# Nanobody variants against a gammaproteobacterial toxin

The target was a toxin from Gammaproteobacteria, or possibly one domain of it.

Target sequence: MKYQLTEDADRDVKEILAYSVKSFGVAQTENYFEALKKCIELLADNPNMGNSAEDILPEYLRFPHESHIIFYKNLSSSILVVRILHERMDPKLHLKK

Starting nanobody, numbered sequentially rather than by an antibody scheme: QVQLQESGGGLVQAGGSLRLSCATSTHISRIYYLAWFRQAPGKEREFVAVLNTFSDSTDYANSVKNRFTISRDNAKNTVYLQMNSLKPEDTAVYYCAASLVAYNPGDPAEYDNWGQGTQVTVSS

This is the structural model for those sequences.
Amino acid sequence: MKYQLTEDADRDVKEILAYSVKSFGVAQTENYFEALKKCIELLADNPNMGNSAEDILPEYLRFPHESHIIFYKNLSSSILVVRILHERMDPKLHLKK
Amino acid sequence: QVQLQESGGGLVQAGGSLRLSCATSTHISRIYYLAWFRQAPGKEREFVAVLNTFSDSTDYANSVKNRFTISRDNAKNTVYLQMNSLKPEDTAVYYCAASLVAYNPGDPAEYDNWGQGTQVTVSS
């Protein structure tokens, strides 16, 4: 099963990678990026692994990965990754629509 | 460190086609942006196309839109540039570039990893 990213989720990834390169260097960031991508692929293959995030928006699921939380929803043949937020962020402030 | 090697350049008549390849030394899943740039003699290196390997989104310079297509084959660790309807003004050395981070992925200054380039010459 494949995944799709919203524009916001893609921007979240860009910001995570930029912070990680600055803080931990290129090699650590490459490892993190590969692991993040593998995690999202696993979610696409097992879309019900995440916990309900219906307290925030209908049909949303969440799954923790390292210091971030992947917010996604099921589509007919894929998952849609909506946001990837740091675990300390308030998801209600960042998950609109 | 990502090493990049372009191939597939050559001499072609206007209206013809070429496909460039860029082999990467690491799996594409470890690279965020893969891009093609080109440089004609006496000119600055200019953006041609970029692929976001995570979202699969692509973008192109206006001068090559609808004629060039960037694509990839993850199993071969290769990114491609299919160039159709070639014009003499497409004559340049074409470079593959890779970056983990780029705020402006069309800006060559944001890329740390570059291939050696492959010559494309389009005759009139």

All structures and binding changes were computed predictions, not measurements.

## Variant 1: p.Arg30Tyr and p.Asp56Glu

Binder Arg30, in CDR1, formed salt bridges with target Glu30 and Glu34 and hydrogen-bonded to Asn31; binder Asp56, in CDR2, had no stable contact. With these swaps, the binder's predicted hold loosened, and the starting design remained the baseline. Tyr30 reached only target Glu34, and Glu56 found no partner. The lost charge pairing probably explained the decline.

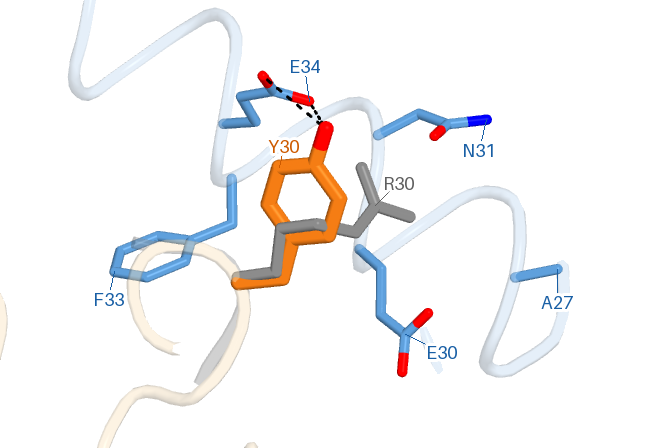
The p.Arg30Tyr swap near target Glu30, Asn31 and Glu34, with the old side chain gray, the new orange and target residues blue. In every panel, a dashed line is a polar contact in that particular model; the discussion ignores those that don't recur across predictions.

## Variant 2: p.Tyr32Leu and p.Phe54Leu

Binder Tyr32 (CDR1) hydrogen-bonded to target Asp10 and lay against Val13, Lys14, Leu17 and Phe33. Binder Phe54 (CDR2) contacted target Tyr3, Leu5, Val13, Phe33, Lys37 and Ile40.

There was reason to expect stronger binding, and this variant became the baseline. Leu32 kept only target Leu17 and Phe33, while Leu54 lost just Ile40 and retained a backbone hydrogen bond to Tyr3. Smaller side chains may have fitted this largely hydrophobic surface better, although the contacts alone did not explain the gain.

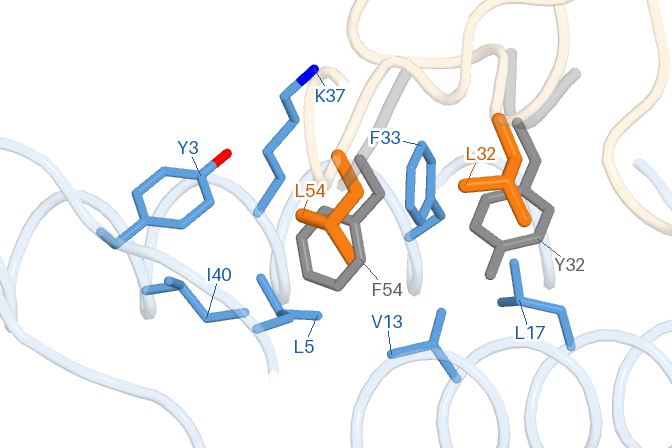
The p.Phe54Leu and p.Tyr32Leu swaps near target Tyr3, Val13, Leu17 and Phe33.

## Variant 3: p.Arg30Tyr and p.Asn52Phe

Binder Arg30 paired with two target glutamates, and Asn52 (CDR2) hydrogen-bonded to target Asp10. Through these swaps, predicted affinity fell sharply, and the baseline stood. Tyr30 made no lasting contact, while Phe52 rested against target Asp10, Val13, Lys14 and Leu17. Binder Ser29, Tyr33 and Thr53 also lost hydrogen bonds, so added packing apparently could not replace the polar interactions.

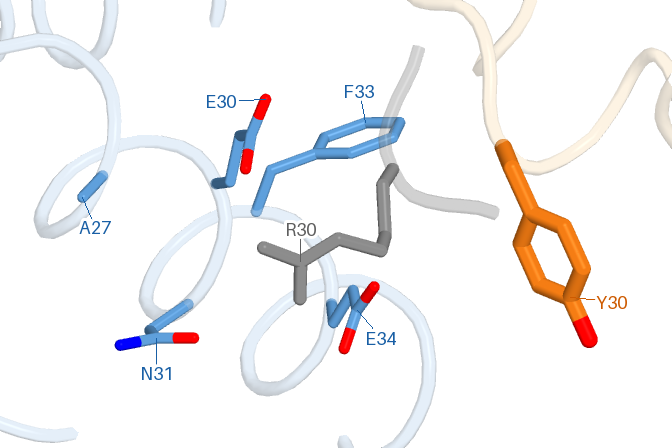
The p.Arg30Tyr swap beside target Glu30, Asn31 and Glu34.

## Variant 4: p.Leu54Asp and p.Val101Met

Binder Leu54 occupied the hydrophobic patch around target Leu5, Val13 and Phe33; Val101 (CDR3) touched target Leu17, Ala18 and Val21. With these swaps, the modelled hold loosened greatly, and neither was kept. No reliable binding arrangement emerged. Burying a carboxylate in that patch was a plausible cause, though methionine may have contributed.

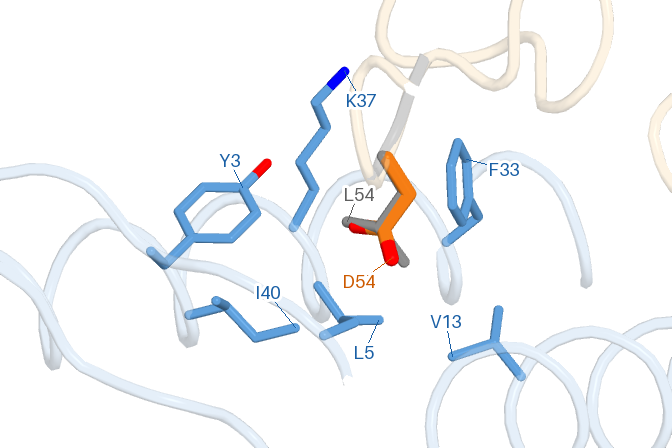
The p.Leu54Asp swap, overlaid on the baseline pose, near target Leu5, Val13 and Phe33.

## Variant 5: p.Thr53Asp and p.Val101Leu

The backbone of binder Thr53 (CDR2) hydrogen-bonded to target Lys37, and Val101 touched target Leu17, Ala18 and Val21. There was reason to expect weaker binding, so the baseline stayed. Asp53 gained a salt bridge with target Lys37, but Leu101 retained only Ala18. Leucine possibly fitted the helix surface less well than the more compact valine.

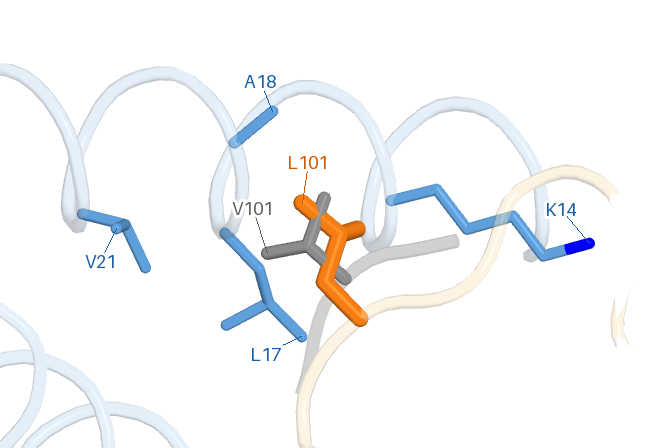
The p.Val101Leu swap beside target Leu17, Ala18 and Val21.

## Variant 6: p.Leu100Ile and p.Tyr103Trp

In the binder's CDR3, Leu100 contacted target Thr29, Glu30 and Phe33, while Tyr103 touched only target Ala18. Through these swaps, computed affinity rose, and both entered the baseline. Ile100 added target Leu17, and Trp103 added target Lys14 and Glu15. The broader indole ring and isoleucine's different branching may both have improved packing.

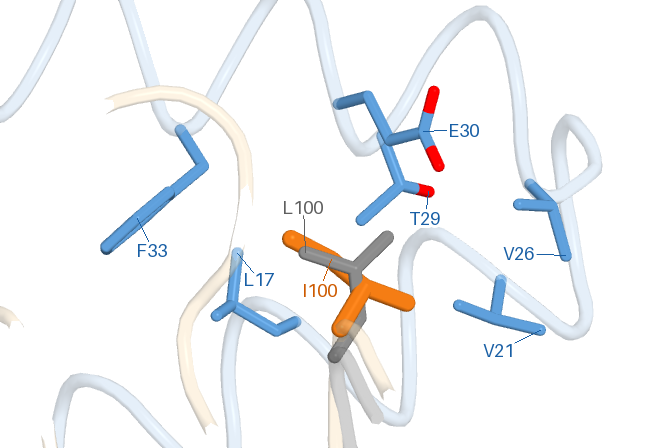
The p.Leu100Ile swap among target Leu17, Thr29, Glu30 and Phe33.

## Variant 7: p.Ser29Thr and p.Leu54Arg

Binder Ser29 (CDR1) grazed target Phe33, Glu34 and Lys37, while Leu54 sat in the target's hydrophobic patch. With these swaps, the predicted hold became far looser, and both were dropped. The binder could not be placed with confidence, probably because a long, charged arginine suited the patch poorly.

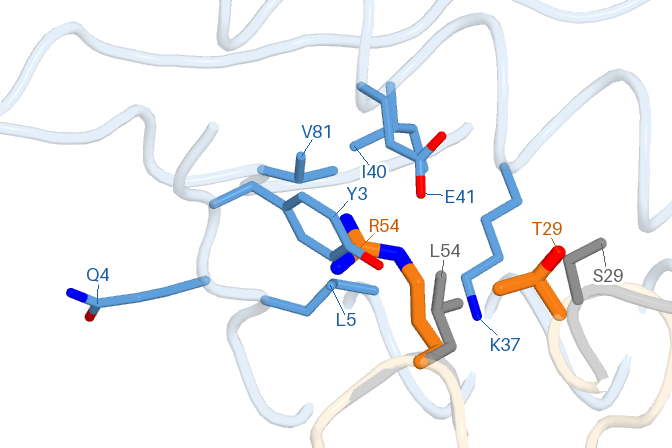
The p.Leu54Arg and p.Ser29Thr swaps, overlaid on the baseline pose, near target Tyr3, Leu5 and Lys37.

## Variant 8: p.Ser99Thr and p.Ala102Gly

In CDR3, binder Ser99 had no persistent contact, and Ala102 only brushed target Lys14. There was reason to expect stronger binding, and both swaps were carried forward.

Neither new residue added a contact. Elsewhere, binder Thr53, Val101 and Trp103 picked up contacts with target Lys37, Val21 and Arg11, respectively, while Ile100 lost target Leu17 and Trp103 lost target Ala18. The benefit may have been indirect, arising from a shift in loop shape.

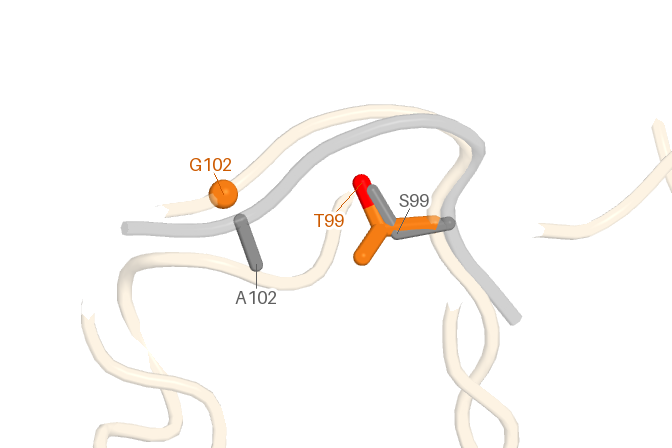
The p.Ala102Gly and p.Ser99Thr swaps, with no target residue near enough to draw.

## Variant 9: p.Asn52Leu and p.Ile100Val

Binder Asn52 hydrogen-bonded to target Asp10, and Ile100 lay against target Thr29, Glu30 and Phe33. Through these swaps, predicted affinity dropped steeply, and the baseline was retained. Val100 kept all three partners, but Leu52 merely skimmed target Asp10 and Lys14. Losing the asparagine's hydrogen bond therefore seemed the likelier cause.

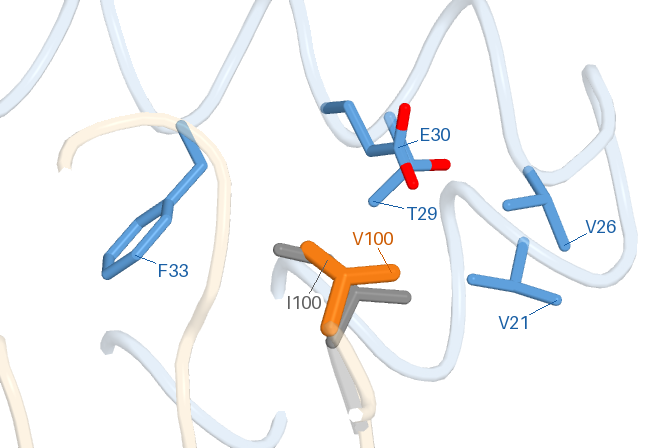
The p.Ile100Val swap near target Thr29, Glu30 and Phe33.

## Variant 10: p.Arg30Tyr and p.Leu54Trp

Binder Arg30 bridged target Glu30 and Glu34, and Leu54 filled the target's hydrophobic patch. With these swaps, the modelled hold loosened severely, and neither was adopted. No dependable complex was predicted. Tyrosine removed a complementary charge, and tryptophan may have been too bulky for a site that had accommodated leucine and phenylalanine.

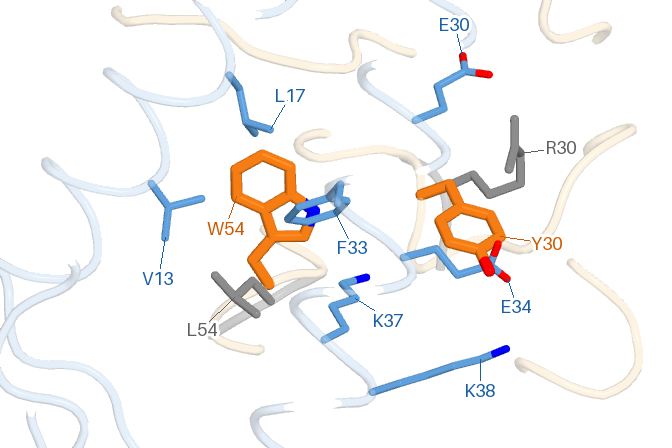
The p.Leu54Trp and p.Arg30Tyr swaps, overlaid on the baseline pose, near target Glu30, Phe33 and Glu34.

## Variant 11: p.Ile31Leu and p.Leu54Ala

Binder Ile31 (CDR1) lightly touched target Phe33 and Lys37; Leu54 contacted both, along with target Tyr3, Leu5 and Val13. There was reason to expect much weaker binding, and the baseline stood. The binder's position was left uncertain. Alanine was probably too small to cover the patch, although its effect was not isolated.

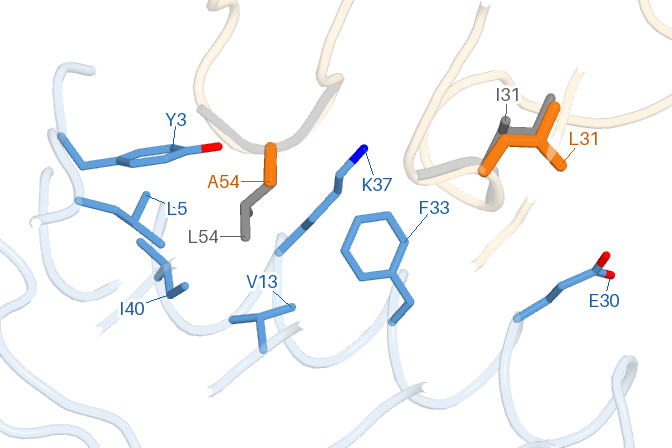
The p.Leu54Ala and p.Ile31Leu swaps, overlaid on the baseline pose, near target Leu5, Phe33 and Lys37.

## Variant 12: p.Thr53Gly and p.Leu54Phe

Binder Thr53 hydrogen-bonded to target Lys37, and neighbouring Leu54 covered the hydrophobic patch. Through these swaps, computed affinity fell, and both were discarded. Both new residues bonded to target Lys37 through their backbones, and Phe54 also reached target Leu36 and Ile40. However, binder Tyr33 lost packing against target Lys14, as did Ile100 against target Thr29. The larger ring or the flexible glycine may have shifted the binder.

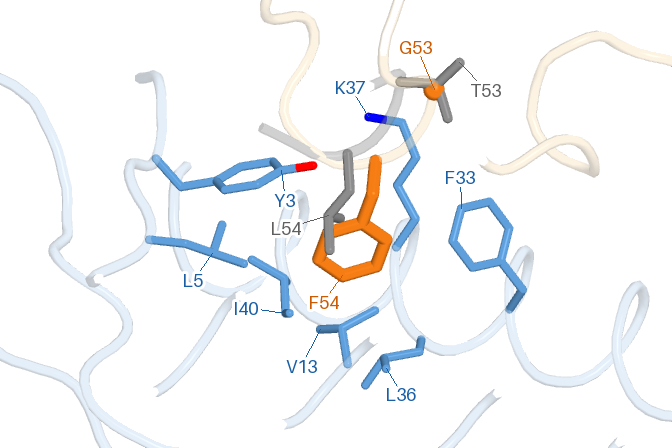
The p.Leu54Phe and p.Thr53Gly swaps near target Tyr3, Leu36, Lys37 and Ile40.

## Variant 13: p.Tyr33Phe and p.Gly102Val

Binder Tyr33 (CDR1) lay against and hydrogen-bonded to target Lys14, which binder Gly102 scarcely reached. With these swaps, the predicted hold loosened greatly, leaving the baseline unchanged. Phe33 kept the packing without the bond, Val102 added nothing, and Trp103 lost target Arg11. The missing hydroxyl, loop strain from valine, or both could have been responsible.

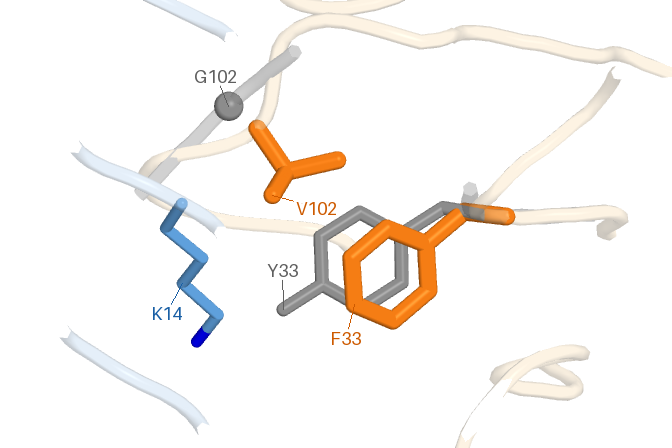
The p.Tyr33Phe and p.Gly102Val swaps beside target Lys14.

## Variant 14: p.Arg30Phe and p.Val101Asp

Binder Arg30 paired with target Glu30 and Glu34, while Val101 touched target Ala18 and Val21. There was reason to expect far weaker binding, and neither swap was kept. The model settled on no trustworthy arrangement, plausibly because one swap removed a favourable charge and the other set a charge against nonpolar residues.

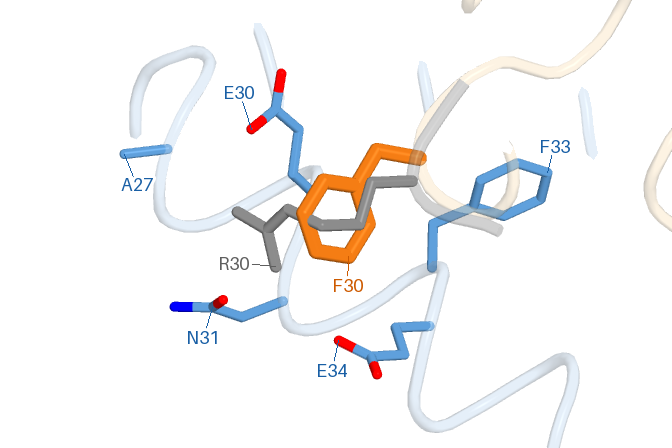
The p.Arg30Phe swap near target Glu30, Asn31 and Glu34.

## Variant 15: p.Ser29Arg and p.Leu54Arg

Binder Ser29 now hydrogen-bonded to target Glu34, and Leu54 remained in the hydrophobic patch. Through these swaps, predicted affinity fell sharply, and the variant was set aside. New contacts could not be assigned reliably. As in variant 7, arginine at binder position 54 was the likely liability, though again it was not tested alone.

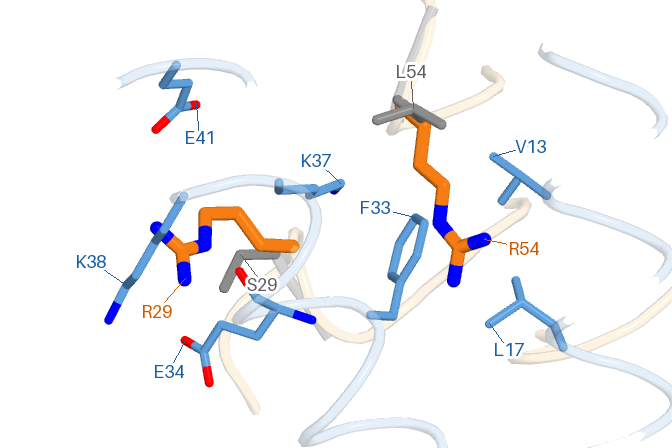
The p.Leu54Arg and p.Ser29Arg swaps, overlaid on the baseline pose, near target Phe33, Glu34 and Lys37.

## Variant 16: p.Ile31Arg and p.Thr53Ala

Binder Ile31 grazed target Phe33 and Lys37, and Thr53 hydrogen-bonded to that lysine. With these swaps, the computed hold loosened, and the baseline stayed. Arg31 formed a salt bridge with target Glu30, and Ala53 bonded to target Lys37 through its backbone. Binder Ser29 lost its bond to target Glu34, however, and Val101 changed partners. These rearrangements may have outweighed the new charge pair.

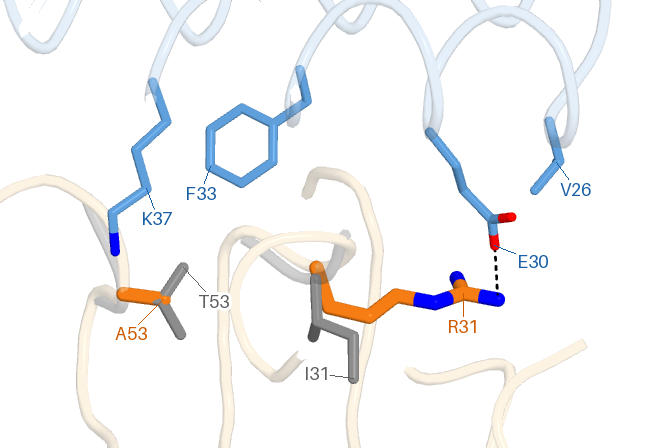
The p.Ile31Arg and p.Thr53Ala swaps near target Glu30, Phe33 and Lys37.

## Variant 17: p.Arg30His and p.Gly102Ala

Binder Arg30 engaged target Glu30, Asn31 and Glu34, while Gly102 brushed target Lys14. There was reason to expect weaker binding, so neither swap was retained. His30 contacted only target Glu34, and Ala102 remained peripheral. Shorter and mostly neutral, histidine probably could not replace arginine's salt bridges; undoing the earlier glycine swap may also have mattered.

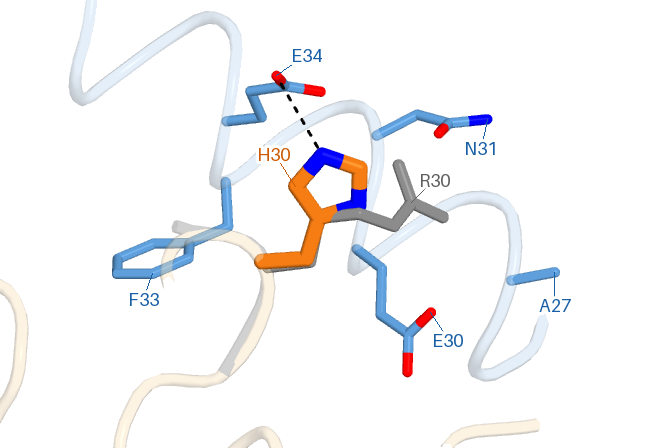
The p.Arg30His swap beside target Glu30, Asn31 and Glu34.

## Variant 18: p.Tyr33Asp and p.Trp103His

Binder Tyr33 engaged target Lys14, and Trp103 spanned target Arg11, Lys14 and Glu15. Through these swaps, modelled affinity fell, and the baseline stood. Asp33 made no stable contact despite its complementary charge, His103 kept only target Lys14, and binder Asn52 lost its bond to target Asp10. Both replacements probably lacked the reach of the larger rings.

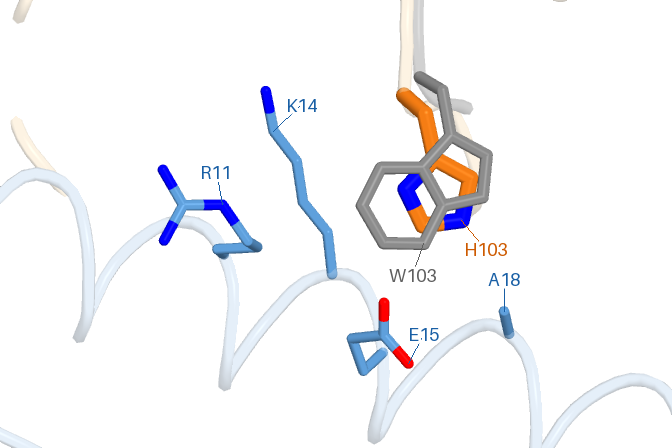
The p.Trp103His swap near target Arg11, Lys14 and Glu15.

## Variant 19: p.Ser29Tyr and p.Asn52Lys

Binder Ser29 and Asn52 hydrogen-bonded to target Glu34 and Asp10, respectively. With these swaps, the predicted hold became much looser, and both were rejected. No credible bound position was found. Although lysine can pair with aspartate, the larger side chains may have crowded these polar sites.

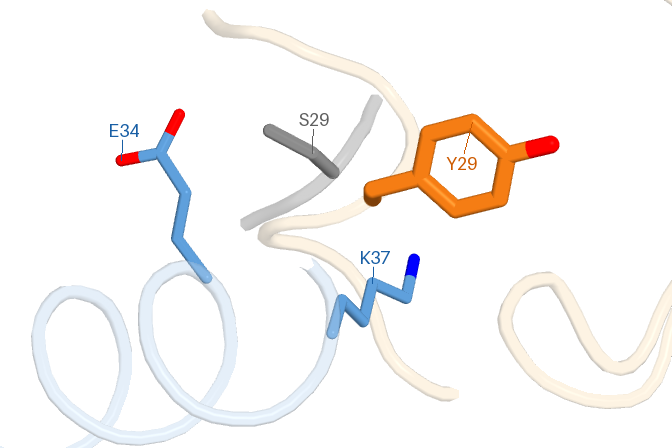
The p.Ser29Tyr swap, overlaid on the baseline pose, near target Glu34 and Lys37.

## Final design

Variant 8 was the best design, with a confidently modelled interface and far stronger predicted binding than the start. It carried p.Tyr32Leu, p.Phe54Leu, p.Ser99Thr, p.Leu100Ile, p.Ala102Gly and p.Tyr103Trp.

Final sequence: QVQLQESGGGLVQAGGSLRLSCATSTHISRILYLAWFRQAPGKEREFVAVLNTLSDSTDYANSVKNRFTISRDNAKNTVYLQMNSLKPEDTAVYYCAATIVGWNPGDPAEYDNWGQGTQVTVSS

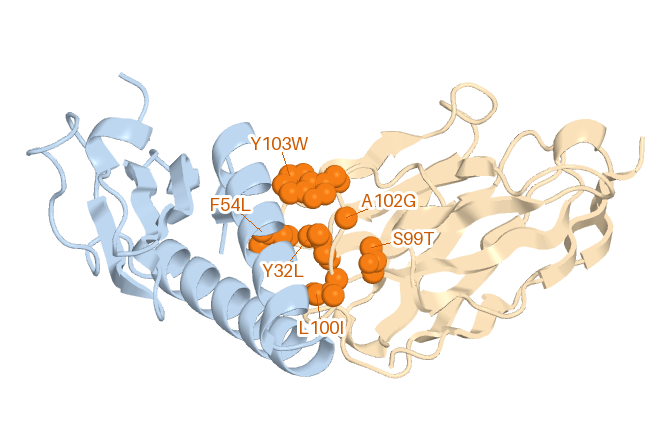
The final complex, with the target pale blue, the binder pale orange and side chains that differ from the start as orange spheres.

## What the predictions favored

Because swaps came in pairs, preferences at single positions remained inferences. The predictions favored medium-sized aliphatic side chains against the target's nonpolar surface: binder Leu54 on the patch around target Leu5, Val13 and Phe33, binder Leu32 and Ile100 beside target Phe33, and binder Val101 on target Ala18 and Val21.

Around this core, they favored specific polar partners: binder Arg30 for target Glu30 and Glu34, Asn52 for target Asp10, Tyr33 for target Lys14, and the small Ser29 and Thr53 for target Glu34 and Lys37. In CDR3, they favored the broad Trp103 across target Arg11, Lys14 and Glu15, with Thr99 and Gly102 perhaps shaping the loop.

The predictions argued against charged, very small or very large residues at binder position 54, against replacing Arg30, Tyr33 or Asn52, and against longer or charged residues at 101. New salt bridges did not improve predicted binding when existing contacts were lost alongside them.